Interviewer: How does a nanobody grip a surface where acidic side chains, which favor water, lie among aromatic rings, which favor burial? That is the problem at this site on the bacterial immunity protein Imm1.

The target sequence is: MVIDTWENGQYKEIWVYSEETDDDERAMCGLINGDWGWLNYYNEECDAGLSSRNPNYTGTDDETMNFIINGELDPYPLSCVLPAEQVMKALEYFEKYHKLPTFITWHDDNFA

The starting nanobody is: EVQLVESGGGLVQPGGSLRLSCAASGFTIGKVWMYWVRQAPGKGLEWVSEISRFVGTTKYPDSVKGRFTISRDNAKNTLYLQMNSLRPEDTAVYYCAKPGRRQNIDNIKYRGQGTLVTVSS

Predicted structure:
């Protein structure tokens, strides 16, 4: 298990790599902005992966929040944003169990 | 299987315009960051433009800003580069590119065969 963390003020980028076998390309990325976060899970190096959704979001589709990924600000729809505590729990779950947490609502970004 | 197929290159005079296309398959183009990169003869790859996933924020280096426009058509799963006011220094093979799971320009995992753009009198 490899964990790679970057932090700058309120922003964090956290990568957890499964590595159960030599062929295991699974990874989870958590982005944090203060009390809020976003999750991406990759089944392999080259896919678009699954990303988190907030099933309780009732705001507009036009509202966004910034995260930093690879040193750059990037706006994300608020419908994708979760409490930071939930993001951290998901990362911890994946680190410990090498399985996709079922308490997160995932959207498959590999299909149109 | 991820595939990217570039087209639209050719010979054009300085000041001219071209529109490049990139047909993507094996993934949804609007759900990942996408890039145009180019390689001039004898040089390494140079980032030319990017469009972010979801919202589609675009960025350009100063060398092409104001002249090039990246866009996508999610219904056709196709990426575009509109190039205007072309200069001889824009001569290069142009590639559309998809990152690996680290979605940034430094982590390019896939590119197509490229399409040659020649800007010459």
């Amino acid at each position: 298990m490899v964990i790679d963390t970057w932090e700058n003020g309120q922003y964090k980028e956290i990568w957890v790599y499964s590595e159960e076998t030599d062929d295991d390309e699974r990874a989870m990325c958590g982005l944090i902005n203060g009390d809020w976060g976003w999750l991406n899970y990759y089944n392999e190096e080259c896919d678009a992966g699954l990303s988190s959704r907030n099933p309780n979001y009732t705001g507009t589709d036009d509202e966004t929040m910034n995260f930093i990924i690879n040193g750059e600000l990037d706006p994300y729809p608020l419908s994708c944003v979760l409490p930071a505590e939930q993001v951290m729990k998901a990362l911890e779950y994946f680190e410990k169990y090498h399985k996709l947490p079922t308490f997160i609502t995932w959207h498959d970004d590999n299909f149109a | 299987e991820v595939q990217l197929v570039e087209s639209g290159g050719g010979l054009v005079q300085p000041g001219g315009s071209l529109r490049l296309s990139c047909a993507a398959s094996g993934f949804t183009i609007g759900k990942v960051w996408m890039y145009w990169v180019r390689q001039a003869p004898g040089k390494g790859l140079e980032w030319v433009s990017e469009i972010s996933r979801f919202v589609g924020t675009t960025k350009y280096p100063d060398s092409v800003k104001g002249r090039f426009t990246i866009s996508r058509d999610n219904a056709k799963n196709t990426l575009y580069l509109q190039m205007n006011s072309l200069r001889p220094e824009d001569t290069a093979v142009y590639y559309c590119a998809k990152p690996g799971r680290r979605q940034n320009i430094d982590n390019i995992k896939y590119r197509g065969q490229g399409t040659l753009v020649t800007v010459s009198s």

Designer: It has to cover the rings without leaving charges stranded, mainly through its loops CDR1, CDR2 and CDR3. All the structures and binding effects we discuss are computed predictions, not measurements.

Interviewer: Each round builds on the running best and is compared with it, beginning with that nanobody. F27L in CDR1 with F54W in CDR2: keep or toss?

Designer: Toss; predicted binding worsens. Binder F27 only grazes target N110, while F54 rests against target W38 and Y76. Tryptophan may be too bulky there, but the variant has no reliable pose, and either mutation could be responsible.

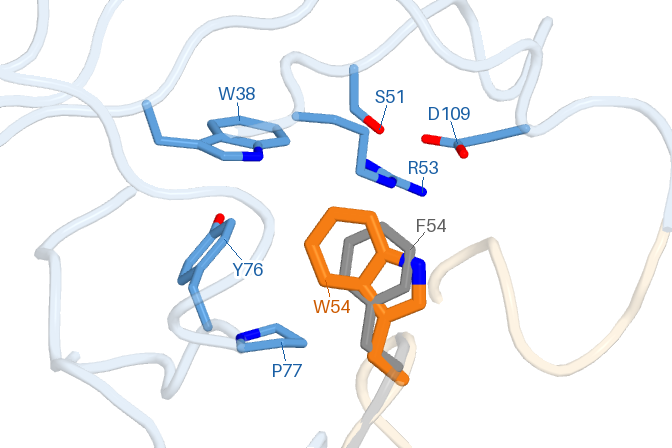
F54W near target W38, Y76 and P77, with the old side chain gray, the new one orange and target residues blue. Here and below, any dashes link polar atoms that lie close in one sampled model; the text follows the consensus of the predictions, so the two can differ.

Interviewer: What's the verdict on R101F with R102N, in CDR3?

Designer: Unfavorable: weaker predicted binding. Binder R101 lies against target W15, Y17, A27 and Y42 and forms a salt bridge with E45. Its neighbor R102 pairs with target D4 and E13. Removing both positive charges probably hurts, though the replacements cannot be placed with confidence.

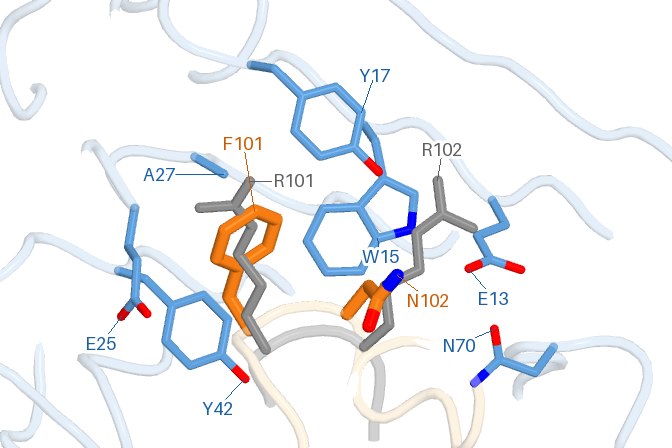
R101F and R102N near target E13, W15, Y17 and Y42.

Interviewer: Choose a label for V55M in CDR2: beneficial, detrimental or neutral.

Designer: Neutral, as modelled. Valine touches target P75, and the longer methionine also reaches T64 and P77. The extra contact brings no evident advantage, so valine stays.

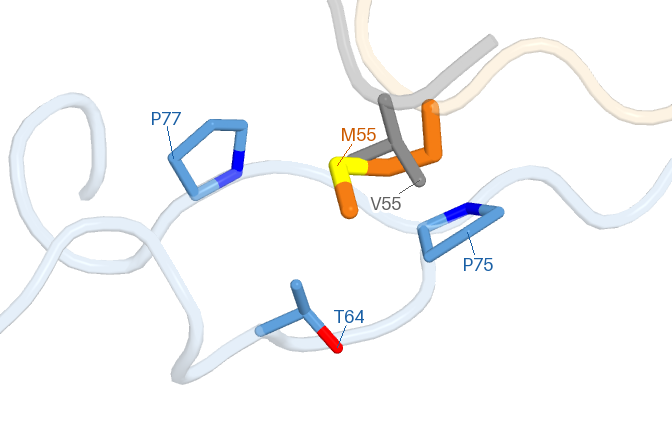
V55M beside target T64, P75 and P77.

Interviewer: K98D with N104Q, both in CDR3: keep or toss?

Designer: Toss; binding is expected to weaken. Binder K98 hydrogen-bonds to the backbone of target C46, and binder N104 to target N70. Aspartate cannot donate a hydrogen bond as lysine does, which may matter, but there is no dependable pose to confirm it.

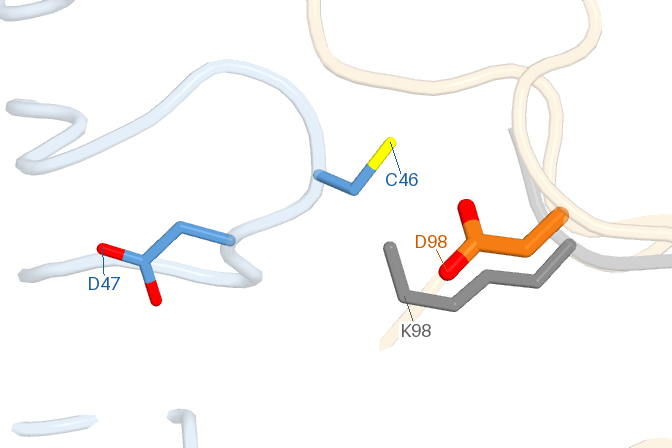
K98D beside target C46 and D47.

Interviewer: Your verdict on R53M in CDR2 with R102L in CDR3?

Designer: Unfavorable: much weaker predicted binding. Binder R53 leans on target W38 and hydrogen-bonds to N40 and Y76. Methionine and leucine are greasy, and cannot reproduce those bonds or the salt bridges of binder R102. That is chemical inference, since the new pose is uncertain.

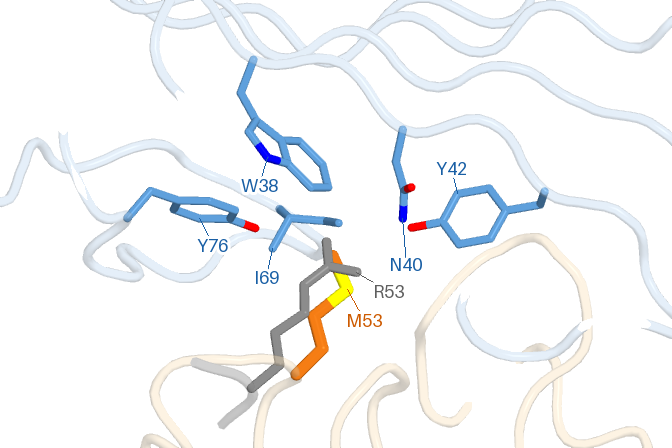
R53M among target W38, N40 and Y76.

Interviewer: Is S52R in CDR2 beneficial, detrimental or neutral?

Designer: Beneficial in the prediction, and it joins the running best. Serine scarcely reaches target D74. Arginine lies along target E72 and D74, forms a salt bridge with E72 and hydrogen-bonds to the L73 backbone. Its length and charge seem to suit this acidic strand, outweighing the contacts that binder W33 and N104 lose.

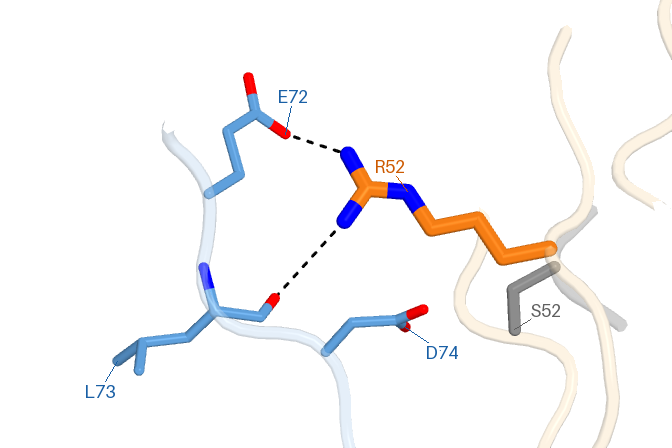
S52R beside target E72, L73 and D74.

Interviewer: F27R with R52F: keep or toss?

Designer: Toss; computed binding worsens sharply. Binder R27 gains a salt bridge with target D47, but neighboring T28 trades away its existing hydrogen bonds to the target backbone. Binder F52 still covers target E72 and D74, now without a balancing charge. Either disturbance could account for the drop.

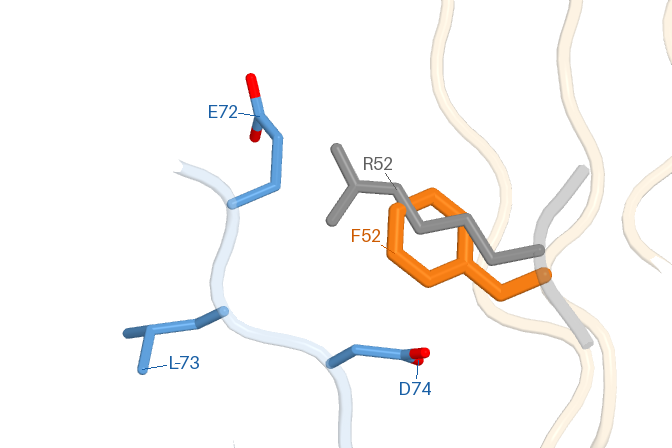
R52F beside target E72, L73 and D74.

Interviewer: What's the verdict on R101M with R102Q?

Designer: Unfavorable: modelled binding is weaker. Methionine retains contact with target W15, A27 and Y42, and glutamine still hydrogen-bonds to target Y17. However, the salt bridges to target E45 and D4 disappear, suggesting that long, neutral side chains do only part of the job.

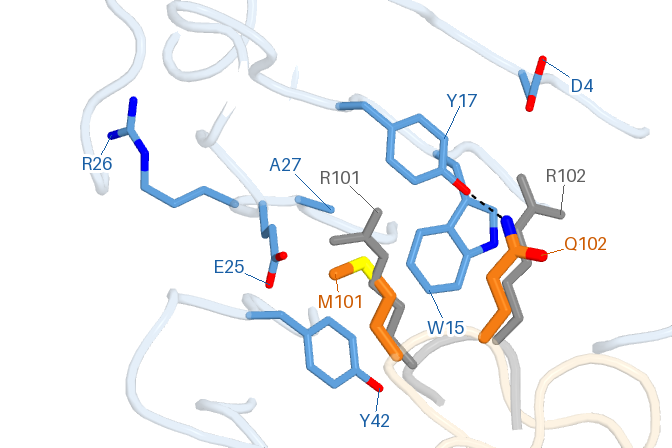
R101M and R102Q near target D4, W15, Y17 and Y42.

Interviewer: Which label fits T28V in CDR1 with N107P in CDR3?

Designer: Detrimental, by prediction. Binder T28 hydrogen-bonds to the backbone of target D109, F111 and A112. Valine has a similar shape but no hydroxyl, and merely rests against target N110 and F111. Proline gives up the asparagine's hydrogen bond to target E45, so both mutations remove potentially useful polar contacts.

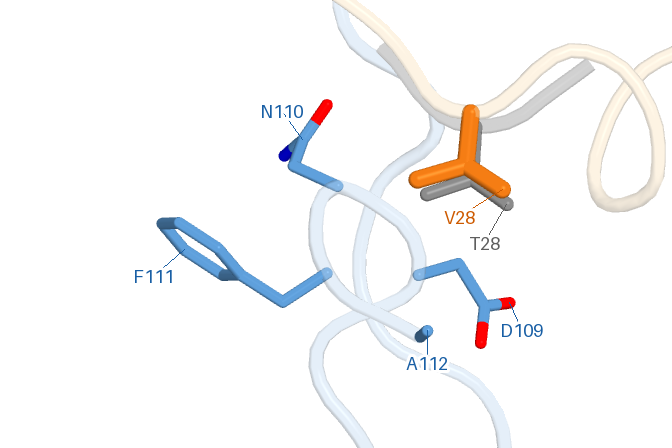
T28V beside target D109, N110, F111 and A112.

Interviewer: T28S with F54Y: keep or toss?

Designer: Keep; predicted binding improves, and both carry forward. Serine preserves a hydroxyl, and the residue bonds to the backbone of target D109 and F111. Tyrosine maintains the ring's contacts with target W38, Y76 and P77, reaches C80 and adds a hydrogen bond to S51. That bond is an appealing explanation, but neither mutation appears alone.

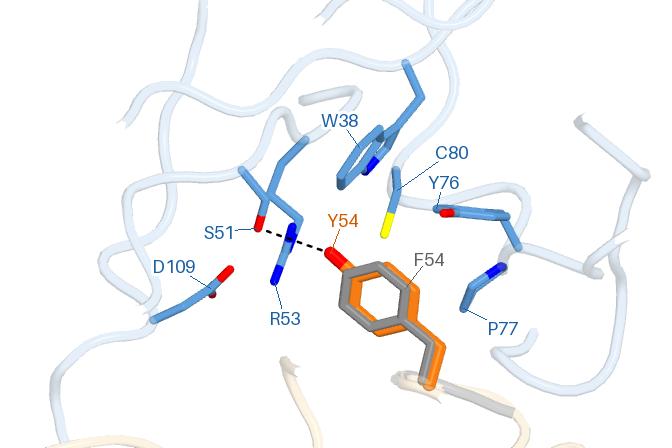
F54Y among target W38, S51, Y76, P77 and C80.

Interviewer: Your verdict on S28Y with R102W?

Designer: Unfavorable: weaker binding is expected. Tyrosine lies against the target's tail, from N110 to A112, without serine's hydrogen bonds. Tryptophan settles among target W15, Y17, A27 and Y42 but forfeits the D4 salt bridge. More ring surface apparently fails to repay the lost polar interactions.

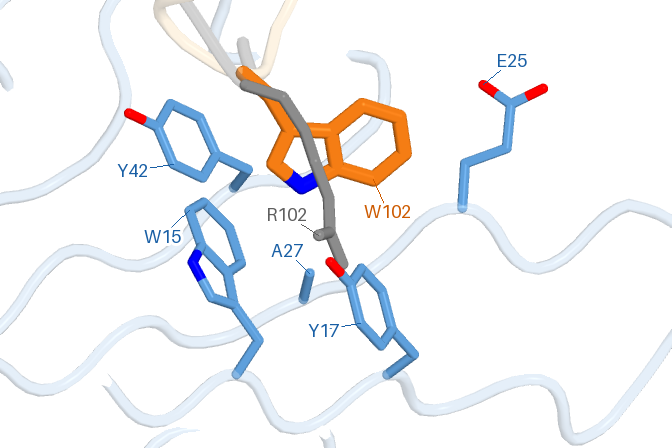
R102W near target W15, Y17 and Y42, with the old binder overlaid on the new pose.

Interviewer: Choose a label for R52S with R101H.

Designer: Detrimental, with a large predicted loss. Serine hydrogen-bonds to target D74 but cannot replace the salt bridge to E72. Histidine hydrogen-bonds to target E45, yet loses that salt bridge and the reach to the E25 backbone. Both replacements are shorter and largely uncharged, which probably suits these acidic patches poorly.

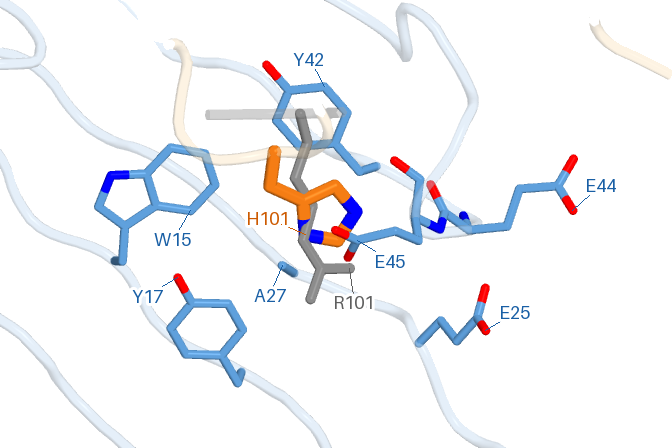
R101H near target W15, Y42, E44 and E45.

Interviewer: And R101H paired with K98E: keep or toss?

Designer: Toss; modelled binding is far worse. Glutamate loses the lysine's bond to the target C46 backbone and finds no stable partner. Histidine touches target W15, A27, Y42 and E45 without arginine's polar bonds. The loop also becomes more negative, a likely liability against an acidic surface.

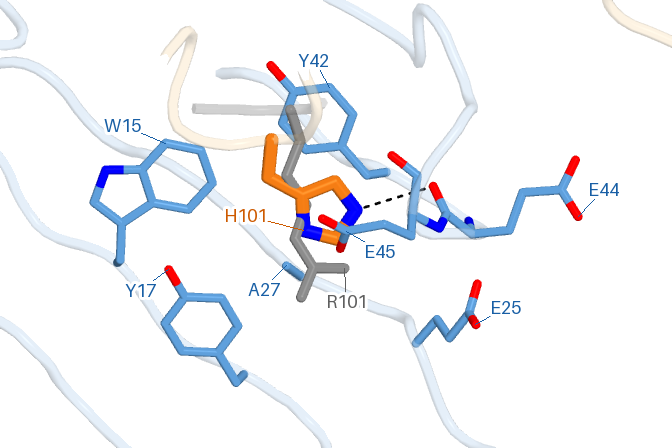
R101H among target W15, A27, Y42 and E45.

Interviewer: What's the verdict on N107D?

Designer: Indifferent: no real change is predicted, so asparagine stays. Its hydrogen bond to target E45 gives way to a close approach of negative charges. Meanwhile binder K109 gains a salt bridge with that same glutamate, which may offset the repulsion.

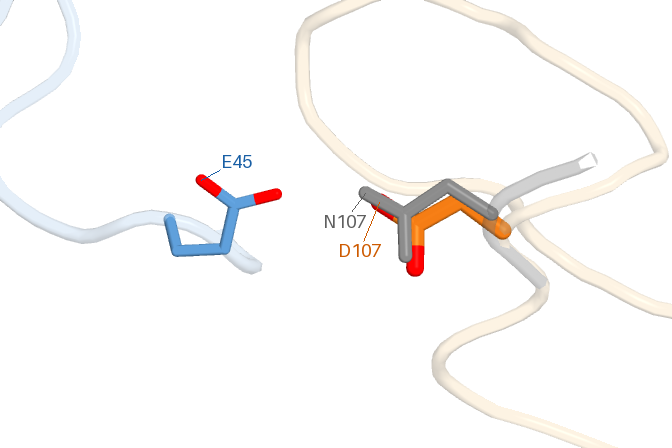
N107D beside target E45.

Interviewer: Is V32L in CDR1 beneficial, detrimental or neutral?

Designer: Detrimental, as computed. Both side chains touch target A48, but with leucine, binder S28 loses its bonds to the backbone of target D109 and F111. The larger residue may nudge the loop out of position, so the cost shows up elsewhere.

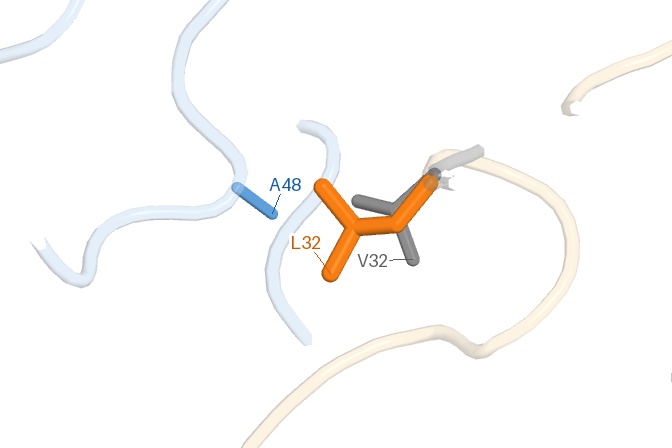
V32L beside target A48.

Interviewer: K31G in CDR1 with N104K in CDR3: keep or toss?

Designer: Keep both; predicted binding improves greatly. Binder K31 touches target D109 but sits near the target's positively charged R53, and glycine removes that likely repulsion. Binder K104 rests against target N70, which asparagine only brushes. Binder K98 also gains contacts with target A48 and the D47 backbone. The credit cannot be divided between the mutations.

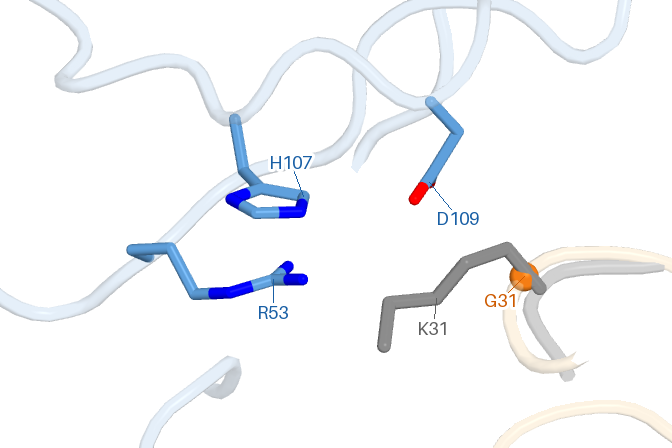
K31G near target R53, H107 and D109.

Interviewer: Your verdict on R101F with K104G?

Designer: Unfavorable: predicted binding weakens. Phenylalanine preserves the contacts with target W15, Y17, A27 and Y42, but loses the E45 salt bridge and the bond to the E25 backbone. Glycine nearly lets go of target N70. Filling the aromatic pocket seems insufficient, though the lost lysine may contribute too.

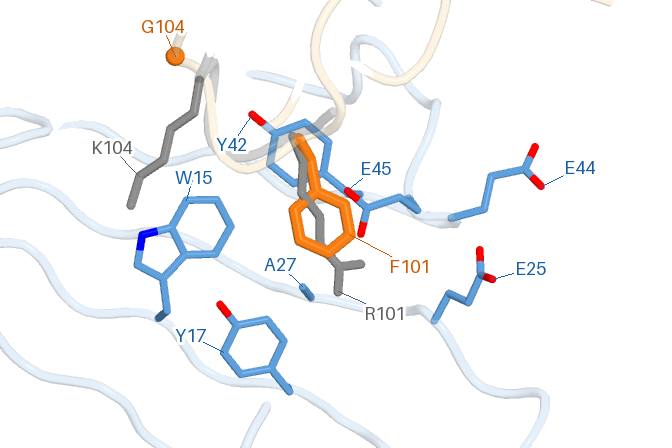
R101F and K104G, with target W15, Y17, E25, Y42 and E45.

Interviewer: Which design comes out best overall?

Designer: The one carrying T28S, K31G, S52R, F54Y and N104K. Its predicted binding is far better than that of the starting nanobody, and its interface is modelled with confidence.

Its sequence is: EVQLVESGGGLVQPGGSLRLSCAASGFSIGGVWMYWVRQAPGKGLEWVSEIRRYVGTTKYPDSVKGRFTISRDNAKNTLYLQMNSLRPEDTAVYYCAKPGRRQKIDNIKYRGQGTLVTVSS

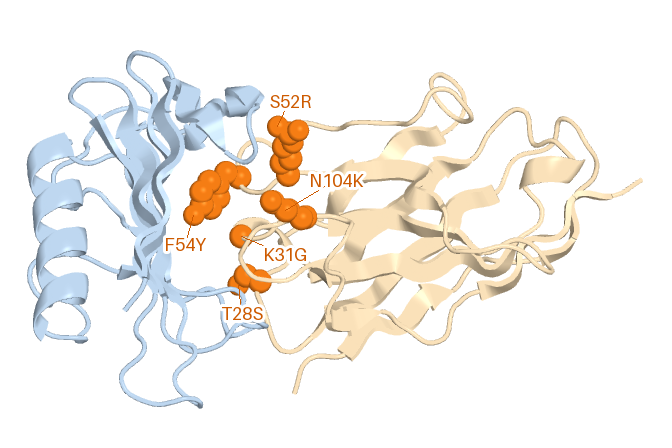
The final complex, with the target pale blue, the binder pale orange and side chains that differ from the start as orange spheres.

Interviewer: So what does this target want from a binder?

Designer: The predictions favor long, positive side chains facing its acids. Binder R52, paired with target E72 and D74, is the clearest case because its mutation is assessed alone. Binder R101 and R102 combine aromatic contact with salt bridges to target E45 and D4. Every variant replacing either fares worse, though always with two positions changed. Binder K98 supplies hydrogen bonds to the target backbone, and K104 meets target N70.

Around target W38 and Y76, the favored residues both cover rings and form hydrogen bonds, as binder R53 and Y54 do. In CDR1, the preference is for small side chains: a hydroxyl at 28, glycine at 31 and valine at 32.

The predictions argue against trading the interface arginines for neutral residues, putting an acid at binder position 98, or adding bulk at 28 or 32. Positive charge also needs the proper neighbor, and is probably best avoided at binder position 31, where it faces the target's own R53.